The starting design is a 92-residue minibinder that rests two helices against a lipocalin-like domain-containing protein from an Armatimonadota bacterium. All structures and binding outcomes here are computed, not measured.

Target: MSSESSHSVAGGWLGAYYFESRTRTPVRFEASFARLTDAEGNGERFGGSILDDEGGSGSAVVSHGVQQGNFVRFVKVPNPPAPGLFPANYVGTLSEDGRVITGHWKITLGESRRSRAREIVGTWEARRLWHADESETGQEAEAERELTTVG

Starting design: MKVELREEDGKKVFVLTYSKDDSVEELEKGFQELIELVKKAFPDVSKESLNNLRHFFKELVFGDPEDFEIFLDLINEFAKGLGAKLVEIVEN

On binder helix 2, His55, Phe56 and Glu59 gather around target Phe19. On helix 3, Leu74, Glu77 and Phe78 cover target Pro83, Gly84 and Phe86, while Glu88 on strand 3 pairs with target Arg113 and Arg114. Each step changes the incumbent, the best binder so far.

## Step 1

Problem: Binder Ile70, on helix 3, packs against target Ile120. Does Ile70→Leu help or hurt?

Solution: It helps predicted binding, and this becomes the incumbent. Leu70 touches target Arg118 as well as Ile120. Branching farther from the backbone probably suits both the helix and this patch.

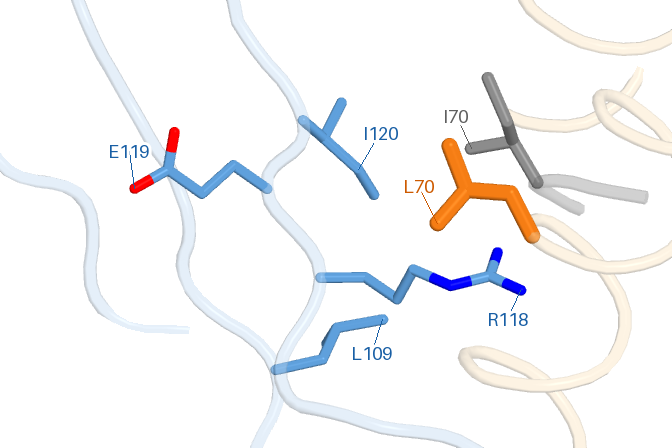
Ile70→Leu near target Arg118 and Ile120, with the old side chain gray, the new one orange and target residues blue. Throughout, dashed lines are the polar contacts of just the one model drawn; a bond that most other predictions lack is treated as absent in the text.

## Step 2

Problem: Binder Glu59, on helix 2, hydrogen-bonds to target Ser21, Thr23, Thr25 and the Arg24 backbone. Phe78 rests on target Pro83 and Gly84. Make a call on Glu59→Gln + Phe78→Val: keep, cut or indifferent?

Solution: Cut; predicted binding worsens sharply. No reliable pose emerges. Losing either the carboxylate or the aromatic ring could be responsible.

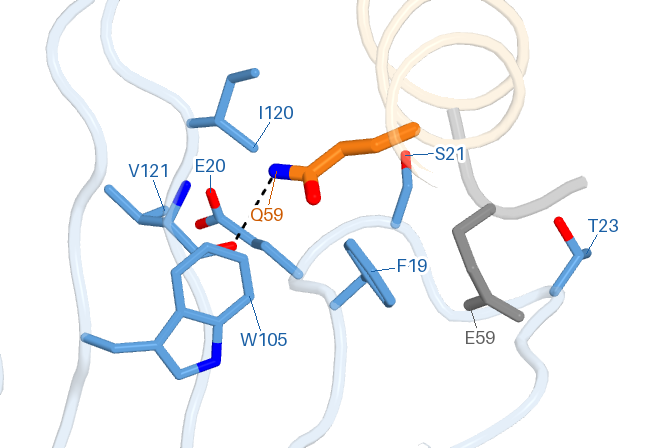
Glu59→Gln with target Phe19, Ser21 and Thr23.

## Step 3

Problem: Binder Asn52, on helix 2, touches target Gly56 and Leu85, and Glu59 holds the target's Ser21–Thr25 loop. What happens to binding with Asn52→Ser + Glu59→Gln?

Solution: Predicted binding falls steeply. Ser52 bonds to the target's Gly84 backbone. Gln59 touches target Phe19 and Arg24 but loses the hydrogen bonds, plausibly because an amide replaces one accepting oxygen with a donor. Ser52 may share the blame.

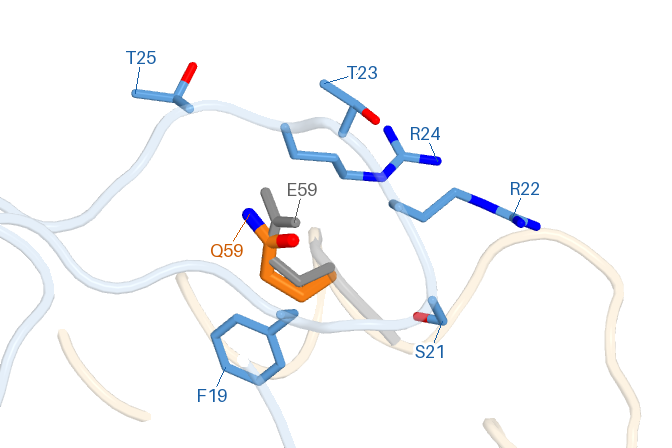
Glu59→Gln beside target Phe19 and the Ser21–Thr25 loop.

## Step 4

Problem: Binder Lys58, on helix 2, lies against target Thr25. Does Lys58→Glu help or hurt?

Solution: It hurts predicted binding. Glu58 only grazes target Thr23, and binder His55 loses target Val27. Lysine's longer chain probably covers Thr25 better.

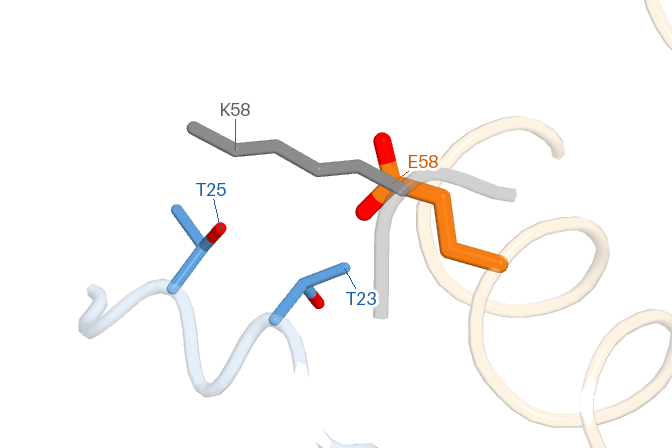
Lys58→Glu near target Thr23 and Thr25.

## Step 5

Problem: On binder helix 3, Phe78 covers target Pro83 and Gly84, and Gly81 skims Pro83. Keep, cut or indifferent on Phe78→Val + Gly81→Ser?

Solution: Cut; modelled binding is far worse. Val78 hardly reaches target Phe86, while Ser81 meets target Pro83, Gly84 and Phe86. The binder shifts, and its His55 leaves target Phe19. Removing a ring and filling the space beside glycine may both disturb the fit.

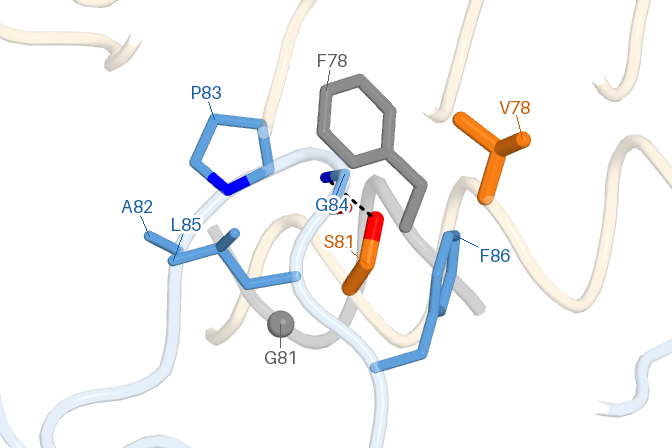
Phe78→Val + Gly81→Ser beside target Pro83, Gly84 and Phe86, with the old binder laid onto the new pose.

## Step 6

Problem: Binder Glu77, on helix 3, packs against target Phe86. What follows from Glu77→His?

Solution: Predicted binding drops sharply, leaving no dependable pose. A rigid, mostly neutral ring seems a poor substitute for a flexible acid here.

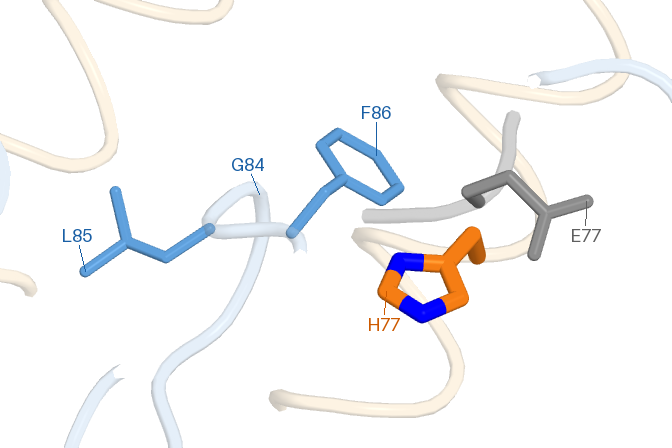
Glu77→His near target Gly84, Leu85 and Phe86.

## Step 7

Problem: On binder helix 3, Glu69 brushes target Arg114, and Leu74 contacts target Phe86, Leu109 and Ile120. Does Glu69→Asp + Leu74→Val help or hurt?

Solution: It helps in the model, and both changes join the incumbent. Asp69 forms salt bridges with target Arg113, Arg114 and Arg118, though binder Asp73 and Glu88 lose theirs to Arg114. Val74 retains only target Phe86. The new charge pairing may outweigh the lost packing, but neither change is tested alone.

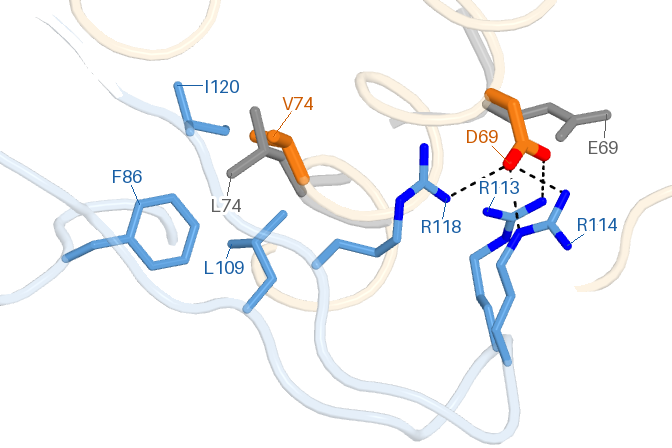
Glu69→Asp + Leu74→Val with target Phe86, Arg113, Arg114 and Arg118.

## Step 8

Problem: Binder Asn51 skims target Glu54 and Gly55. Glu77 touches target Phe86 and Leu109 and bonds to the Gly110 backbone, while Glu88 pairs with target Arg113. What is your call on Asn51→His + Glu77→Gln + Glu88→Met?

Solution: Cut; computed binding is much worse, with no trustworthy pose. Removing two acids near the target's arginine-rich loop is a plausible cause, though His51 could contribute.

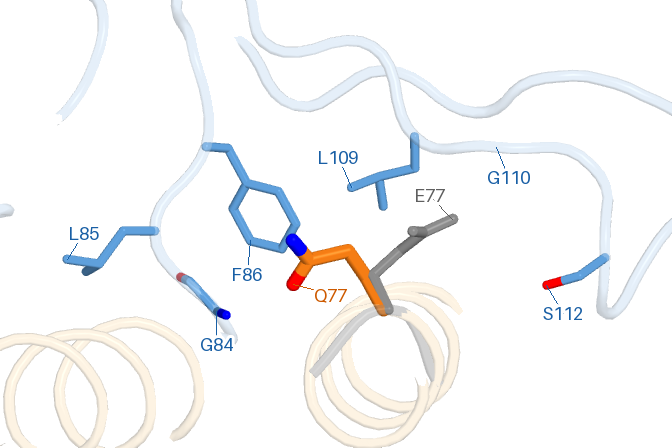
Glu77→Gln near target Phe86, Leu109 and Gly110, with the variant laid onto the earlier pose.

## Step 9

Problem: Binder Ser46, in a loop, grazes target Ala82. Phe56 sits against target Phe19, Phe86 and Ile120. What happens with Ser46→Thr + Phe56→Thr?

Solution: Predicted binding decreases greatly. Thr46 still grazes Ala82, but Thr56 scarcely reaches Phe19, and binder Leu60 loses that target ring too. A small polar residue probably leaves this hydrophobic patch underfilled.

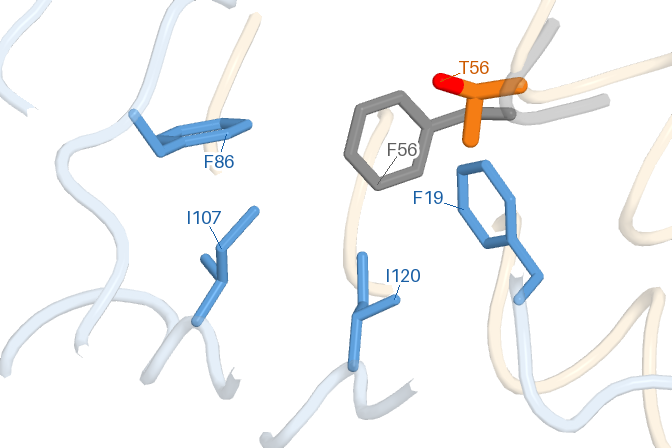
Phe56→Thr among target Phe19, Phe86, Ile107 and Ile120.

## Step 10

Problem: Binder Glu59 bonds to the target's Ser21–Thr25 loop, and Glu77 reaches target Phe86, Leu109 and Gly110. Does Glu59→Val + Glu77→Asp help or hurt?

Solution: It hurts predicted binding badly. Val59 touches target Phe19 and Thr23, but only its backbone can hydrogen-bond, to Ser21. Asp77 keeps just Phe86. Lost polarity and shortened reach may both matter.

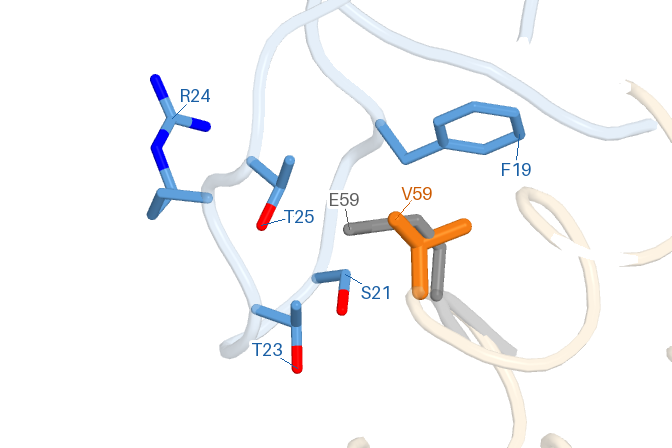
Glu59→Val beside target Phe19 and the Ser21–Thr25 loop.

## Step 11

Problem: With Asp69 and Val74 in place, binder Glu77 contacts target Phe86, Leu109 and Gly110. Keep, cut or indifferent on Glu77→His in this setting?

Solution: Cut; predicted binding is again far worse, without a credible pose. The repeat suggests that the mismatch is histidine's own.

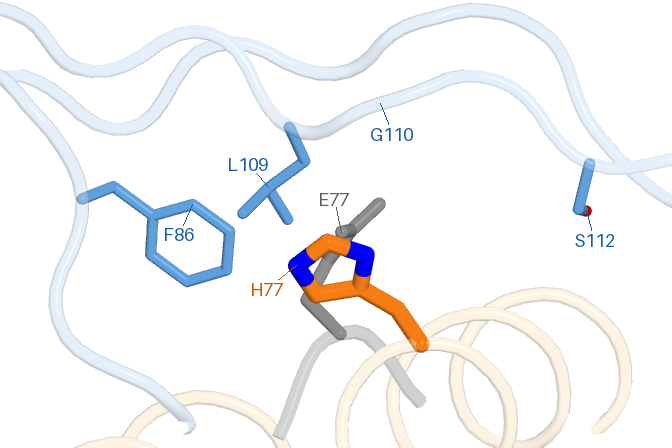
Glu77→His near target Phe86, Leu109, Gly110 and Ser112.

## Step 12

Problem: On binder helix 3, Asp67 has no lasting target contact, while Asn76 bonds to target Ser112 and touches Arg113. Glu88 pairs with that arginine. What happens with Asp67→Gly + Asn76→Glu + Glu88→Asp?

Solution: Predicted binding increases, and all three enter the incumbent. Gly67 stays clear of the target, Glu76 skims target Ser112–Arg114, and Asp88 pairs with Arg114. Elsewhere, binder Asn51 and Gly63 gain hydrogen bonds to target Glu54 and Arg22. Moving negative charge toward the arginines may help, but no single change can be credited.

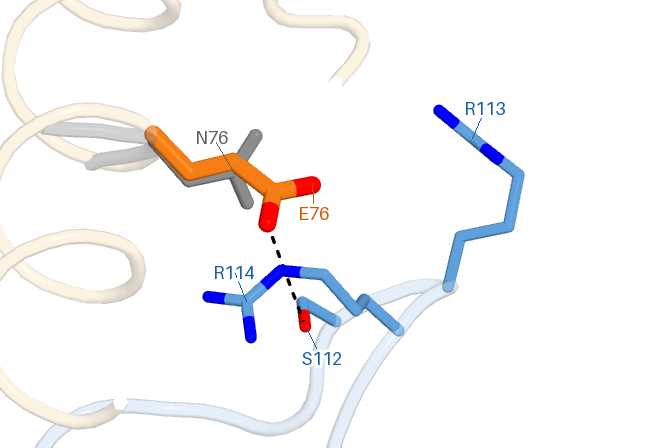
Asn76→Glu beside target Ser112, Arg113 and Arg114.

## Step 13

Problem: Binder Glu48, on helix 2, brushes target Gly56, Gly58 and Leu85. Lys85, on binder strand 3, makes no steady contact. Does Glu48→Tyr + Lys85→Gln help or hurt?

Solution: Neither; predicted binding is about level, and the incumbent stays. Tyr48 lies on target Ser57 and Gly58, and Gln85 remains uninvolved. Hydrogen bonds lost by binder Asn51 and Asn52 may offset the added packing.

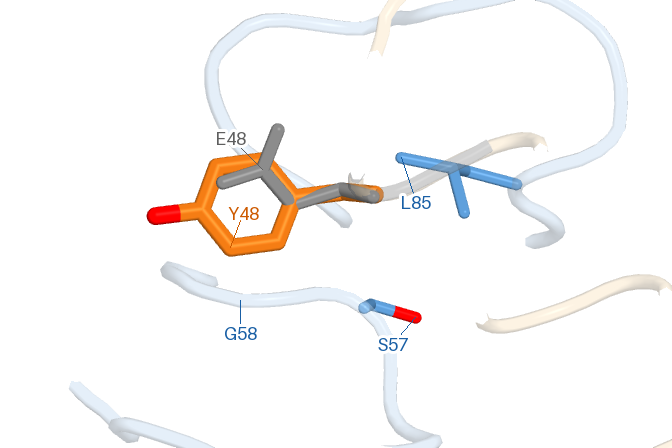
Glu48→Tyr near target Ser57, Gly58 and Leu85.

## Step 14

Problem: Binder Asn51 bonds to target Glu54, Phe56 contacts target Phe19, Phe86 and Ile120, and Leu70 touches target Arg118 and Ile120. What is your call on Asn51→Pro + Phe56→Ile + Leu70→Gln?

Solution: Cut; modelled binding worsens, and the binder shifts. Pro51 only grazes target Gly55, Ile56 loses Phe19, and Gln70 trades Ile120 for target Ser115. Reduced hydrophobic contact could explain this, as could proline straining helix 2.

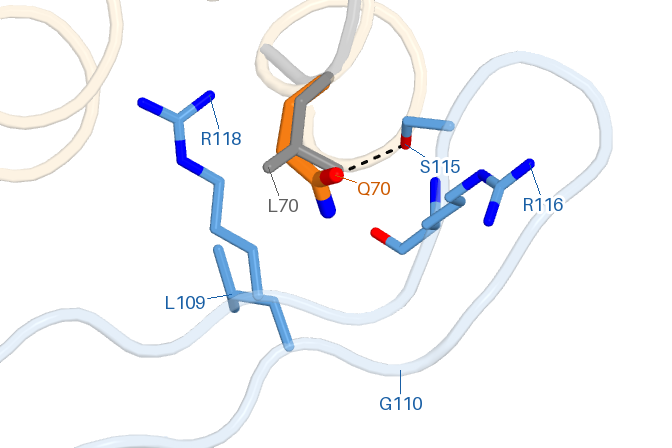
Leu70→Gln near target Ser115 and Arg118, with the old binder laid onto the new pose.

## Step 15

Problem: Binder Leu82, on helix 3, rests on target Pro83. What happens with Leu82→Tyr?

Solution: Predicted binding decreases. Tyr82 still touches only Pro83, while binder Asn51 and Asn52 lose hydrogen bonds to target Glu54–Gly56. The larger ring may nudge helix 2, though the contacts do not settle this.

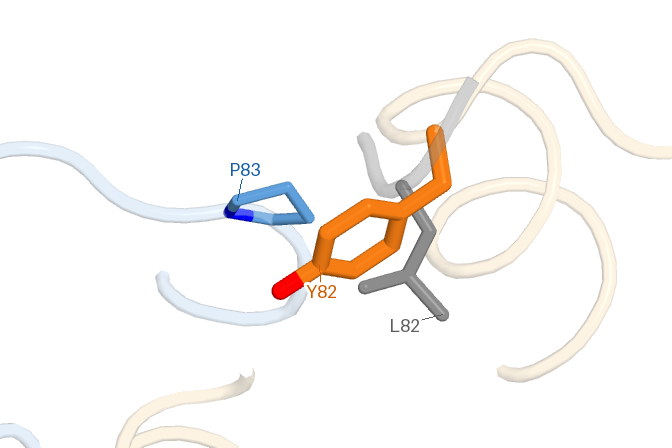
Leu82→Tyr against target Pro83.

## Step 16

Problem: Binder Lys58 bonds to target Thr25, Glu76 skims target Ser112–Arg114, and Phe78 covers target Pro83 and Gly84. Does Lys58→Asn + Glu76→Gln + Phe78→Trp help or hurt?

Solution: It hurts predicted binding greatly. Asn58 loses steady contact, Gln76 touches Arg113, and Trp78 keeps only Gly84. Binder Asp88 also loses its salt bridge. Shorter reach, lost charge and extra bulk are all possible causes.

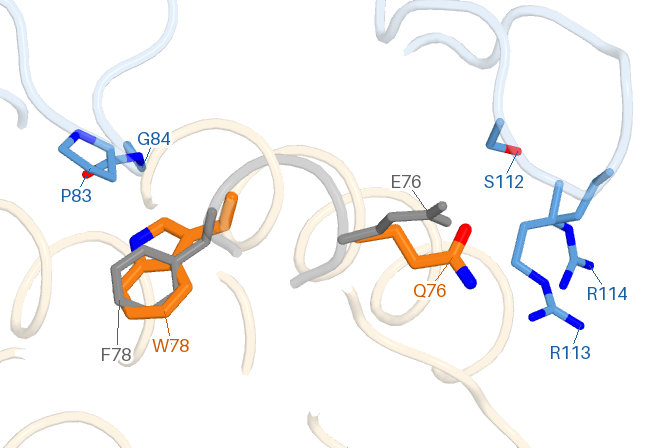
Glu76→Gln + Phe78→Trp near target Pro83, Gly84 and Ser112–Arg114.

## What the target wants

The best design comes from step 12 and carries Asp67→Gly + Glu69→Asp + Ile70→Leu + Leu74→Val + Asn76→Glu + Glu88→Asp. Its predicted binding is far better than the start's, with a confidently modelled interface.

Final design: MKVELREEDGKKVFVLTYSKDDSVEELEKGFQELIELVKKAFPDVSKESLNNLRHFFKELVFGDPEGFDLFLDVIEEFAKGLGAKLVDIVEN

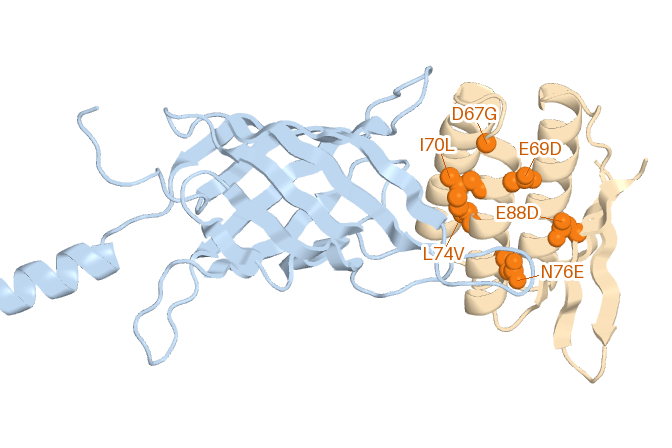
The final complex, with the target pale blue, the binder pale orange and side chains that differ from the start as orange spheres.

The predictions favor hydrophobic cover for target Phe19, Phe86 and Ile120, supplied by binder Phe56, Leu60, Leu70 and Val74, with His55 alongside. Binder Phe78 and Leu82 cover target Pro83. Around this core, they favor binder Glu59 accepting hydrogen bonds from the target's Ser21–Thr25 loop, a long Lys58 against target Thr25, and Glu77 beside target Phe86. Binder Asn51 and Asn52 bond to target Glu54–Gly56, while the acids Asp73 and Asp88 meet the target's arginine-rich loop.

The clearest things to avoid, each predicted to hurt on its own, are histidine at binder position 77, glutamate at 58 and tyrosine at 82. Shrinking Phe56, resizing Phe78 and neutralizing Glu59 also look unfavorable, though these were tested only alongside other changes.